The starting design is a 68-residue helical minibinder directed against a bacterial HicB family antitoxin. All structures and outcomes below are computed, so the effects on binding, however reasonable they look, have not been measured.

Target sequence: MKKNSDYYFKLPWSYRIEWSDIDNCFLGSIEELEENMTCGETPEEVLANLKDALKSYILTSLKTGLEIPEPVKLSNYKGNITYRTTPEKHYKIAKKASAKGKSINKYIDEVLEKDIA

Starting binder sequence: MTQRALYYYLGGKNARMLLLLMRIAKKQGNTEAYERLRRFHEKYKANPERYARELRRVVREGERELVN

The two are predicted to dock like this:
């Protein structure tokens, strides 16, 4: 398959580290993985242990065909959108953008921003 | 340190790998390996200090059996 261990290891995993009064230690986890928890005496120890455990999890899952869940982050979106339309509508969009002194992309962005803001 | 904390502290990646090996055994239909690992997990969970060294051995053997 085209996705190797390096691909999965570099994904934007959400590491969580918190102090636990009950356990008297730092607890760490990876939000996207249910079974990836550890504890330690410092946040730095916990993070190192989480990364090591993640590497082992990824390598073993790839070798055995278990599916690896992927985090969904804003960085997953590159900002490229393909829009296909009729020649008439394309012309109308271009004409409107030109009348406002804007590129087609800029015009579309401003119109959409009003709705998605 | 609580028994829950000792589970994670002494087990580290091996405790998580044990759980993963159980999932692999189940996916493979290897009921014997699954039950053997599950029973060991219960022992480790109940007494992490006593079984921490054995945990490392069990995981290594499980990896050879199920991941190869």

The binder's N-terminus and first helix meet a target loop and the neighbouring strands. Binder Thr2 and Arg4 engage target Asp23, while binder Tyr8 rests on target Met37 and Thr38. The second helix, from Lys13 to Lys27, runs along the target helix bearing Asp52 to Thr64 and reaches the loops that hold target Glu35 and Leu66. Val67, in the binder's fourth helix, lies against target Thr60, Lys63 and Thr64. Each candidate is built on, and compared with, the current lead, which at first is the starting design.

## Candidate 1

Tyr9Gly + Ile24His is predicted to be tolerated, and the lead is unchanged. Without its ring, binder position 9 leaves target Gly40 and only grazes Cys39. In the second helix, His24 keeps target Thr64 but gives up Leu66. Binder Arg16 also shifts, trading target Ala53 and a hydrogen bond to the Met37 backbone for contact with Tyr57. The Tyr9 ring appears dispensable, although compensation between these changes is possible.

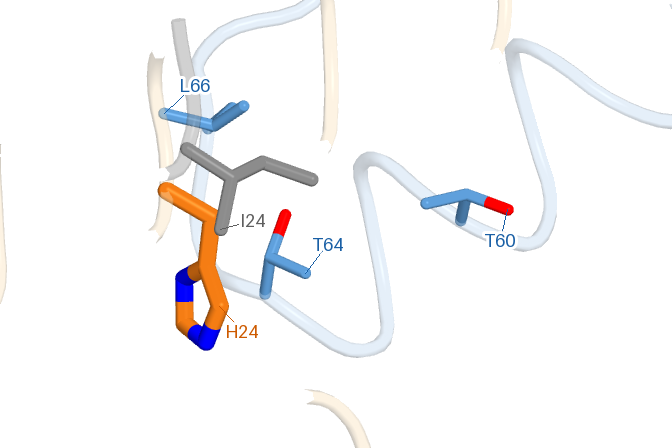
Ile24His beside target Thr60, Thr64 and Leu66, with the old side chain gray, the new one orange and target residues blue, as in all the close-ups. In every panel, a dashed line is a polar contact in that particular model; some don't hold up in repeat predictions, and the text doesn't count them.

## Candidate 2

With Gly11Ser + Leu19Pro, computed binding stays about level, and neither replacement is kept. Binder position 11 makes no lasting contact with the target in either form, and Pro19 leans on target Glu35 as leucine did. The salt bridge from binder Lys13 to target Asp52 disappears. Proline usually strains a helix, and the contacts do not explain why it is accepted here.

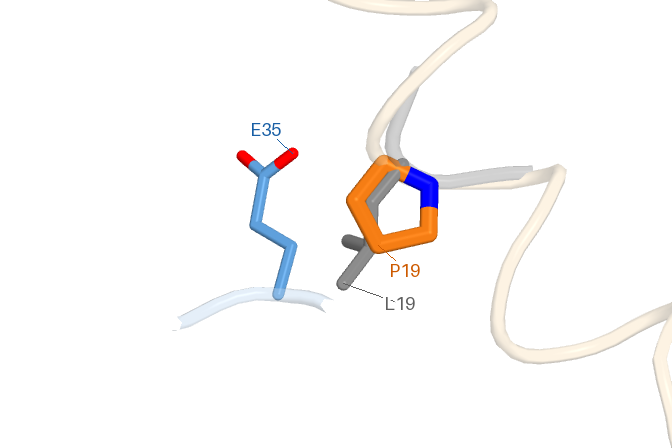
Leu19Pro next to target Glu35.

## Candidate 3

Tyr9Lys + Arg23Lys improves the modelled interface, and this candidate becomes the current lead. Binder Lys9 retains target Cys39 but not Gly40. In the second helix, Lys23 lies against target Leu66, whereas arginine formed a salt bridge with Glu35. Binder Arg16 loses its hydrogen bond to the target Met37 backbone. The contacts offer no clear reason for the gain, and neither lysine can be credited alone.

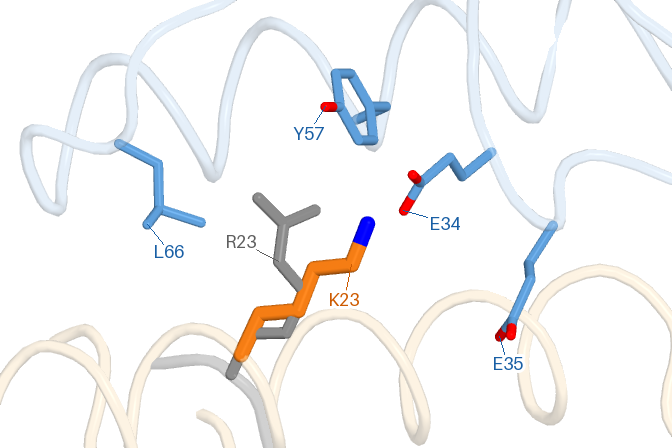
Arg23Lys among target Glu34, Glu35, Tyr57 and Leu66.

## Candidate 4

Lys13Glu makes no appreciable difference to predicted binding and is not adopted. In the current lead, binder Lys13 has no persistent partner on the target, while the glutamate hydrogen-bonds to target Ser56. That bond may be offset by bringing a negative charge near target Asp52, or may simply be worth little.

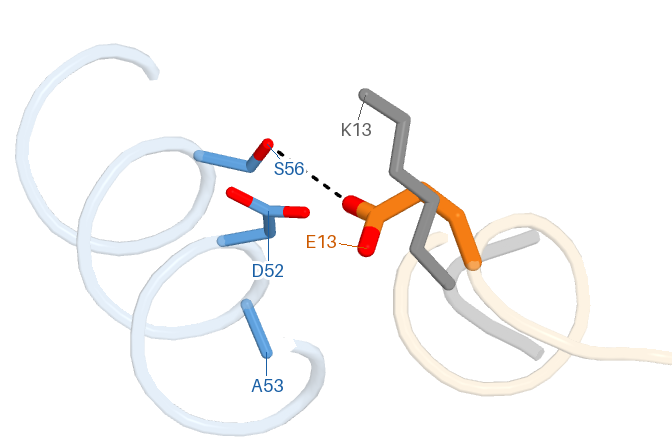
Lys13Glu with target Asp52, Ala53 and Ser56.

## Candidate 5

Arg4Lys gives a poorer predicted binder, so the first helix keeps its arginine. Binder Arg4 forms a salt bridge with target Asp23, but the lysine settles against target Met37 instead. Binder Tyr8 loses contact with target Cys39, and a new backbone hydrogen bond from binder Thr2 to Asp23 does not make up the difference. Positive charge alone seems insufficient, probably because arginine's longer reach and flat guanidinium group fit this carboxylate better.

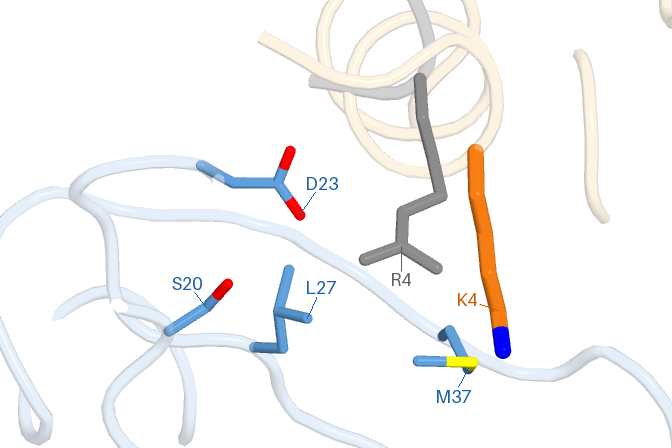
Arg4Lys with target Ser20, Asp23, Leu27 and Met37.

## Candidate 6

Computed binding holds steady with Tyr8Ile, and the lead stays as it is. The isoleucine covers the same target strand residues as the tyrosine, Met37, Thr38 and Cys39, although binder Ile24 slips away from target Leu66. This patch appears to need a hydrophobic surface, with no special requirement for a ring or hydroxyl group.

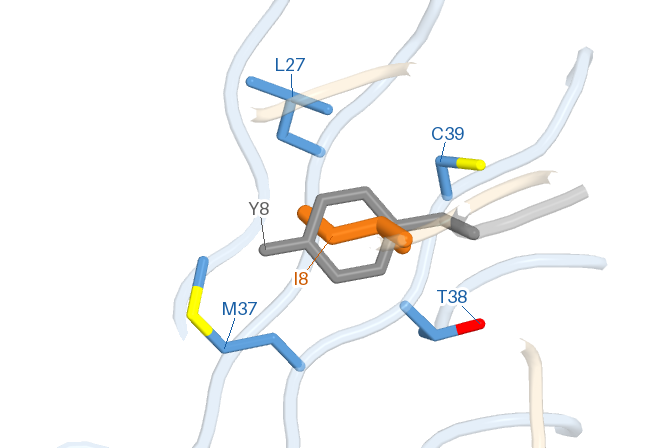
Tyr8Ile over target Leu27, Met37, Thr38 and Cys39.

## Candidate 7

Tyr8Arg + Val67Glu is predicted to be severely damaging and is discarded. The binder can no longer be placed reliably on the target, so no new contacts can be described. Previously, binder Tyr8 covered target Met37 to Cys39, and binder Val67 lay against target Thr60, Lys63 and Thr64. Putting charges into these packed sites plausibly costs too much in lost hydration, but either replacement could be responsible.

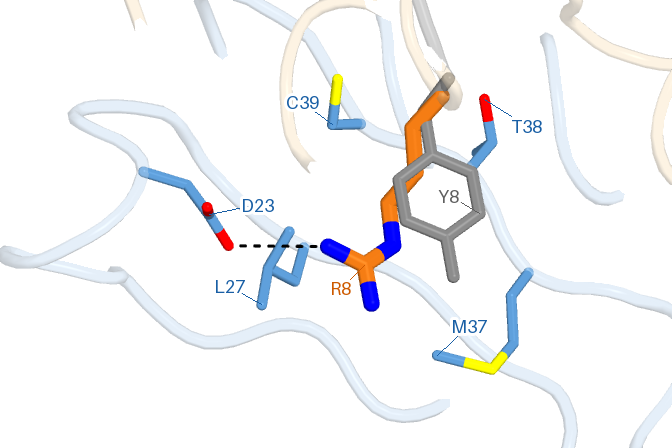
Tyr8Arg with target Asp23, Leu27, Met37, Thr38 and Cys39.

## Candidate 8

Ile24Val raises computed binding and is carried forward into a new lead. Valine touches target Thr64 and Leu66 just as isoleucine did, so the contacts do not account for the gain. One possibility is that losing a methylene group lets the binder's second helix sit more comfortably at the end of the target helix while staying nonpolar.

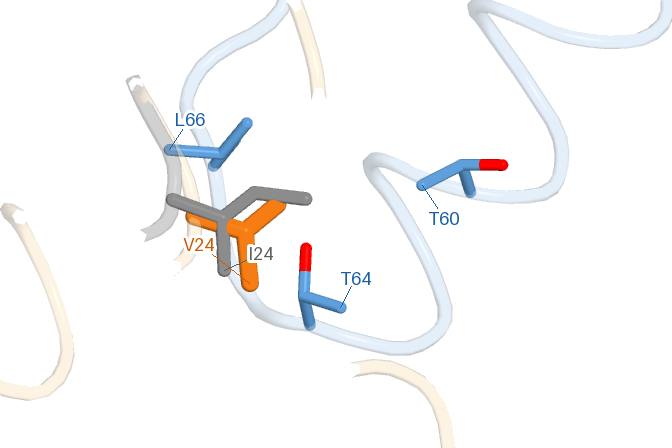
Ile24Val near target Thr60, Thr64 and Leu66.

## Candidate 9

By the model, Leu21Phe leaves the design about as likely to bind, and the lead is retained. Binder Leu21 has no regular contact with the target, whereas the larger phenylalanine reaches target Thr60. Binder Met17 also sits more firmly on target Ser56 and Thr60. The ring evidently fits, but the added contact brings no clear benefit in this background.

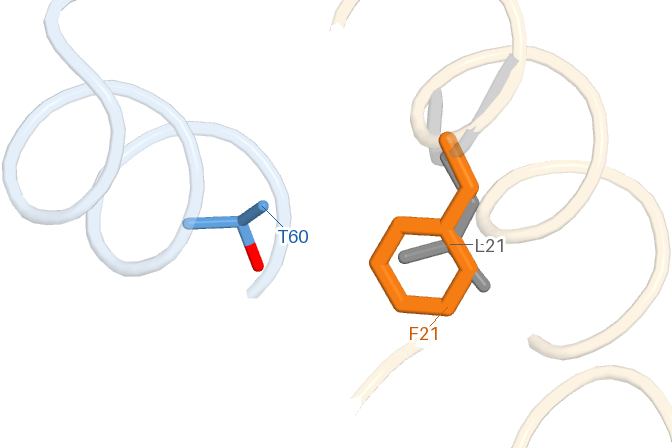
Leu21Phe beside target Thr60.

## Candidate 10

The modelled interface deteriorates sharply with Tyr8Gln + Lys27Val, and both are dropped. Binder Gln8 hydrogen-bonds to the target Met37 backbone and still meets Met37 and Thr38, but loses Cys39. Binder Val27 keeps target Leu66 without reaching Gly65, as lysine did. Binder Thr2 gains contact with target Asp23. A polar group on the strand patch may be costly despite its hydrogen bond, though the shorter residue at 27 could equally contribute.

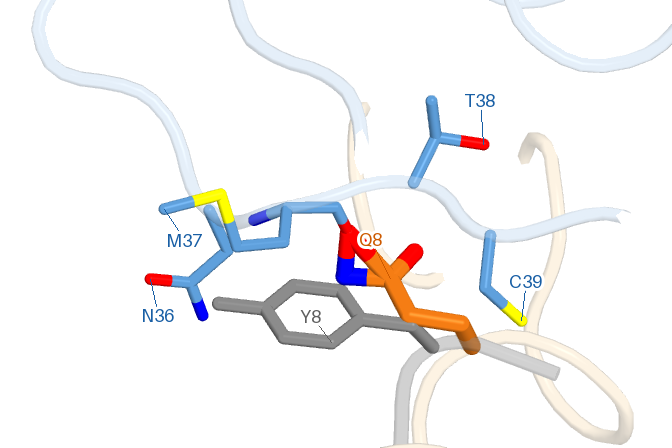
Tyr8Gln with target Asn36, Met37, Thr38 and Cys39.

## Candidate 11

Thr2Trp + Val67His is a much poorer predicted binder and is set aside. Binder Thr2 nestles against target Ile22 and hydrogen-bonds to Asp23, and tryptophan does neither. In the fourth helix, His67 touches target Thr60 in place of valine's partners, Lys63 and Thr64. Both sites may favor compact side chains, but their shares of the loss cannot be separated.

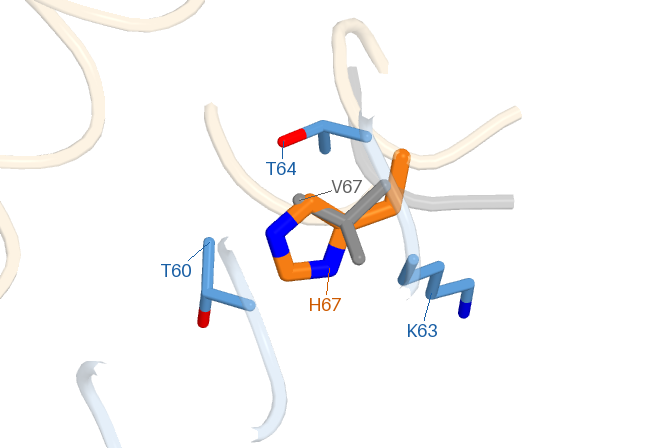
Val67His with target Thr60, Lys63 and Thr64.

## Candidate 12

Lys9His is predicted to be neutral, and Lys9 remains in the lead. The binder's lysine only skims target Cys39 and Glu41, and histidine skims Cys39 alone. Elsewhere, binder Val24 loses target Leu66. Such light contact suggests that position 9 lies at the rim of the interface, where side-chain identity matters little.

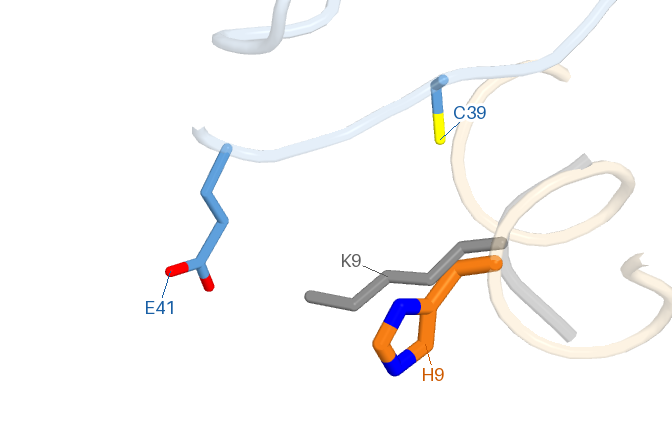
Lys9His near target Cys39 and Glu41.

## Candidate 13

Computed binding falls steeply with Thr2Tyr + Met17Thr, which is not taken further. Like tryptophan, tyrosine at binder position 2 forfeits both target Ile22 and the hydrogen bond to Asp23. Binder Thr17 loses methionine's light touch on target Ser56 and Thr60, while binder Arg4 gains packing against target Asp23. Loss of the Thr2 anchor is a plausible cause, although shortening Met17 may also matter.

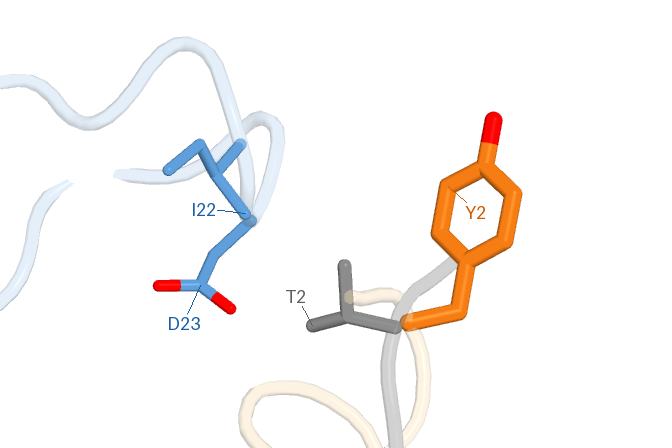
Thr2Tyr beside target Ile22 and Asp23.

## Candidate 14

Thr2Phe + Lys23Asn is less likely to bind, by the model, and the lead stands. Binder Phe2 only brushes target Ile22 and has no hydroxyl to offer Asp23. Binder Asn23 keeps a faint contact with target Leu66 but loses lysine's faint one with Glu34, while binder Lys9 moves onto target Cys39. Every aromatic tried at position 2 loses the Asp23 hydrogen bond, which points to a role for threonine, though each comes with another replacement.

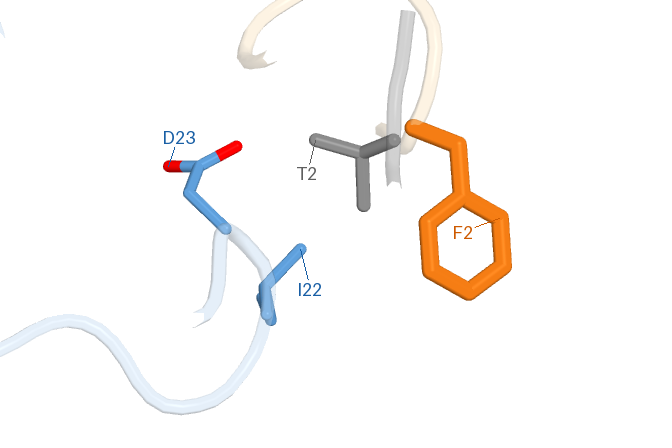
Thr2Phe with target Ile22 and Asp23.

## Candidate 15

Arg16Thr is predicted to be advantageous and enters the lead. Binder Arg16 hydrogen-bonds to target Thr38 and touches Ala53. Threonine keeps Ala53, hydrogen-bonds to the target Glu35 backbone and fits against Glu35 and Asn36. Other contacts appear too: binder Thr2, Lys13 and Met17 rest against target Asp23, Ala53 and Ser56, respectively. A small polar residue probably lets the second helix seat more closely between the target's loop and helix.

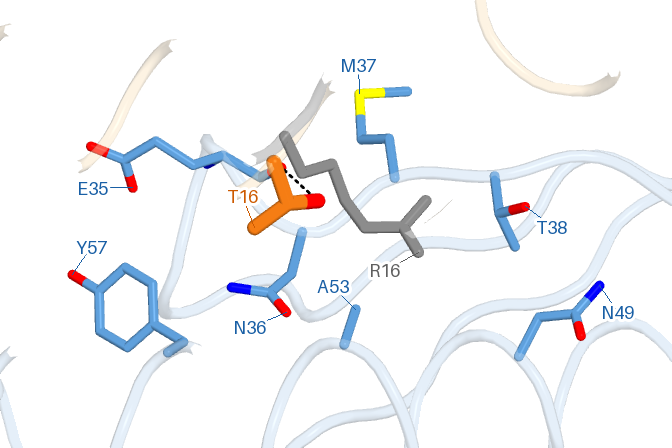
Arg16Thr among target Glu35, Asn36, Met37, Thr38, Asn49, Ala53 and Tyr57.

## Candidate 16

With Leu21Phe + Lys27Tyr, computed binding goes up, and both replacements join the lead. Binder Phe21 again reaches target Thr60, which leucine did not. Tyr27 keeps lysine's contacts with target Gly65 and Leu66 and adds a hydrogen bond to the Gly65 backbone. Binder Leu20 and Val24 release target Leu66 as binder Lys23 settles on it, and binder Lys13 hydrogen-bonds to target Ser56. Since Leu21Phe alone was neutral, Tyr27 is the likelier contributor, but that comparison predates Thr16 and the pair may cooperate.

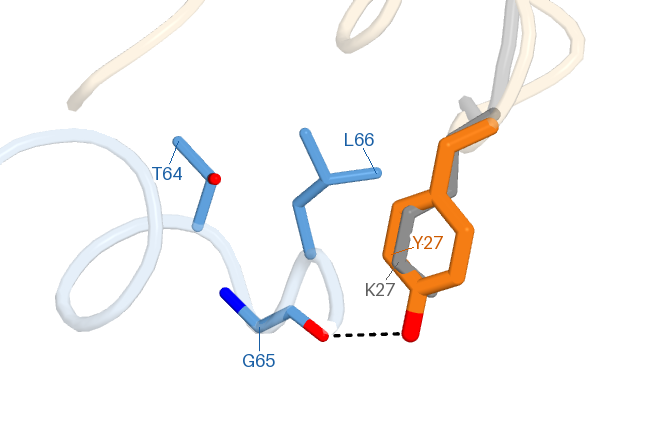
Lys27Tyr with target Thr64, Gly65 and Leu66.

## Candidate 17

Asn68Glu is tolerated in the prediction but is not carried forward. The binder's C-terminal asparagine only grazes target Lys63, and glutamate forms no lasting contact despite its complementary charge. A chain end is probably too mobile and exposed to hold a useful salt bridge.

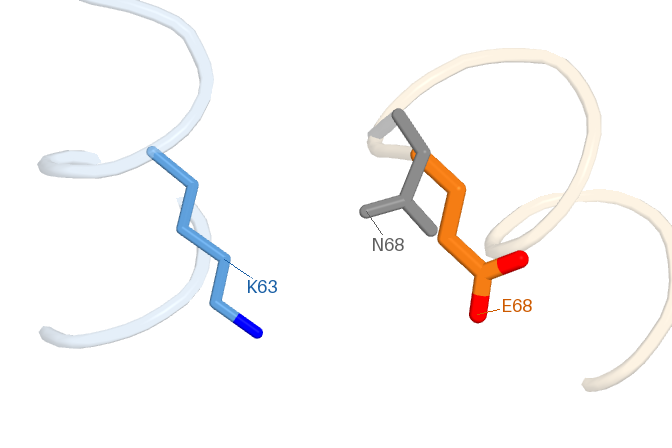
Asn68Glu near target Lys63.

## Candidate 18

Leu20Met + Lys23Pro makes the design far less likely to bind, by the model, and is rejected. Binder Met20 keeps target Tyr57 and Thr60 and adds Ser61. Pro23 loses everything lysine provides in the current lead: a salt bridge with target Glu35, a hydrogen bond to Tyr57 and packing against Leu66. Binder Val24 regains target Leu66, but binder Lys13 loses its bond to target Ser56, and binder Thr16 leaves target Asn36 and Ala53. Proline may also distort the helix, though the methionine cannot be cleared of a part in the loss.

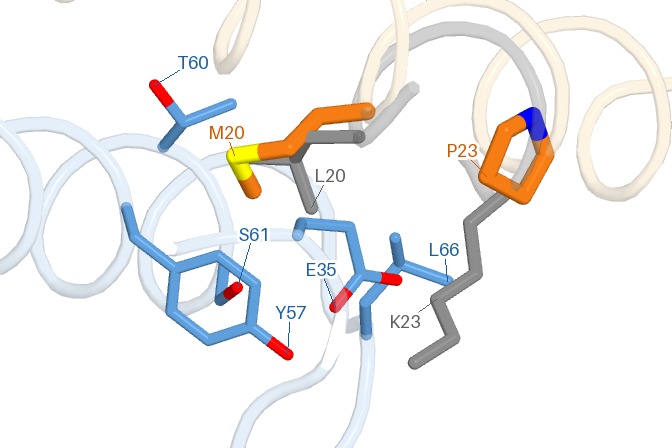
Leu20Met and Lys23Pro with target Glu35, Tyr57, Thr60, Ser61 and Leu66.

## Candidate 19

The modelled interface deteriorates with Leu20Met + Tyr27Ala, leaving the lead unchanged. Binder Met20 again extends to target Ser61. Ala27 gives up tyrosine's packing and hydrogen bond at target Gly65 and scarcely reaches Leu66, a plausible cost. Both Met20 candidates also lose the contacts of binder Lys13 with target Ser56 and binder Thr16 with target Asn36, hinting that methionine nudges the helix out of place.

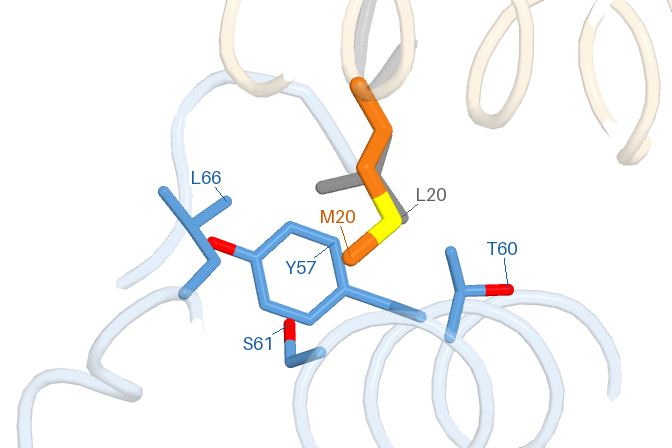
Leu20Met with target Tyr57, Thr60, Ser61 and Leu66.

## The final design

Candidate 16 is the best design overall. It carries Tyr9Lys + Arg16Thr + Leu21Phe + Arg23Lys + Ile24Val + Lys27Tyr and is a far better predicted binder than the start, with a confidently modelled interface.

Final binder sequence: MTQRALYYKLGGKNATMLLLFMKVAKYQGNTEAYERLRRFHEKYKANPERYARELRRVVREGERELVN

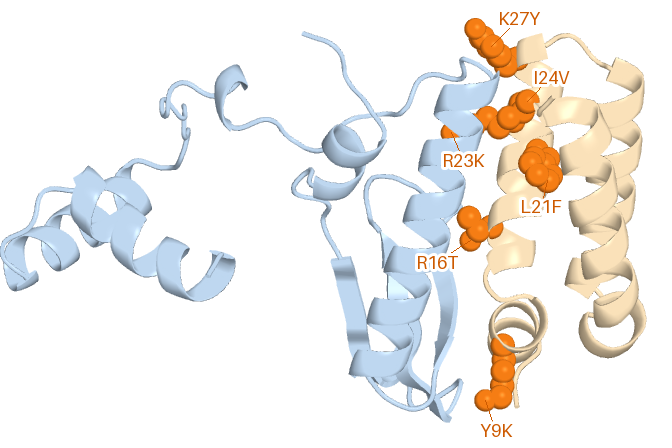
The whole final complex, with the target pale blue, the binder pale orange and the side chains that differ from the start as orange spheres.

## What the target wants from a binder

At the target's Ile22 and Asp23 loop, the predictions favor a small hydrogen-bonding residue at binder position 2 and arginine, rather than lysine, at 4. The strand from target Met37 to Cys39 suits a hydrophobic residue at binder position 8, either tyrosine or isoleucine.

Along the binder's second helix, they favor threonine at 16 to bond with the target Glu35 backbone, leucine at 20 against target Tyr57 and Thr60, and a compact valine at 24 against target Thr64. Binder Lys23 links target Glu35, Tyr57 and Leu66, and Tyr27 caps the loop at target Gly65. Binder Met17, Phe21 and Val67 complete a nonpolar cover over the target helix. Binder positions 9, 11, 13, 19 and 68 appear more permissive in the backgrounds tried.

The predictions argue against aromatics at binder position 2, polar or charged residues at 8 and 67, methionine at 20, proline at 23, and short side chains at 17 and 27. These warnings all rest on paired replacements, so each is provisional. Throughout, an extra contact does not guarantee better computed binding, and a smaller side chain that fits well can outperform a larger one.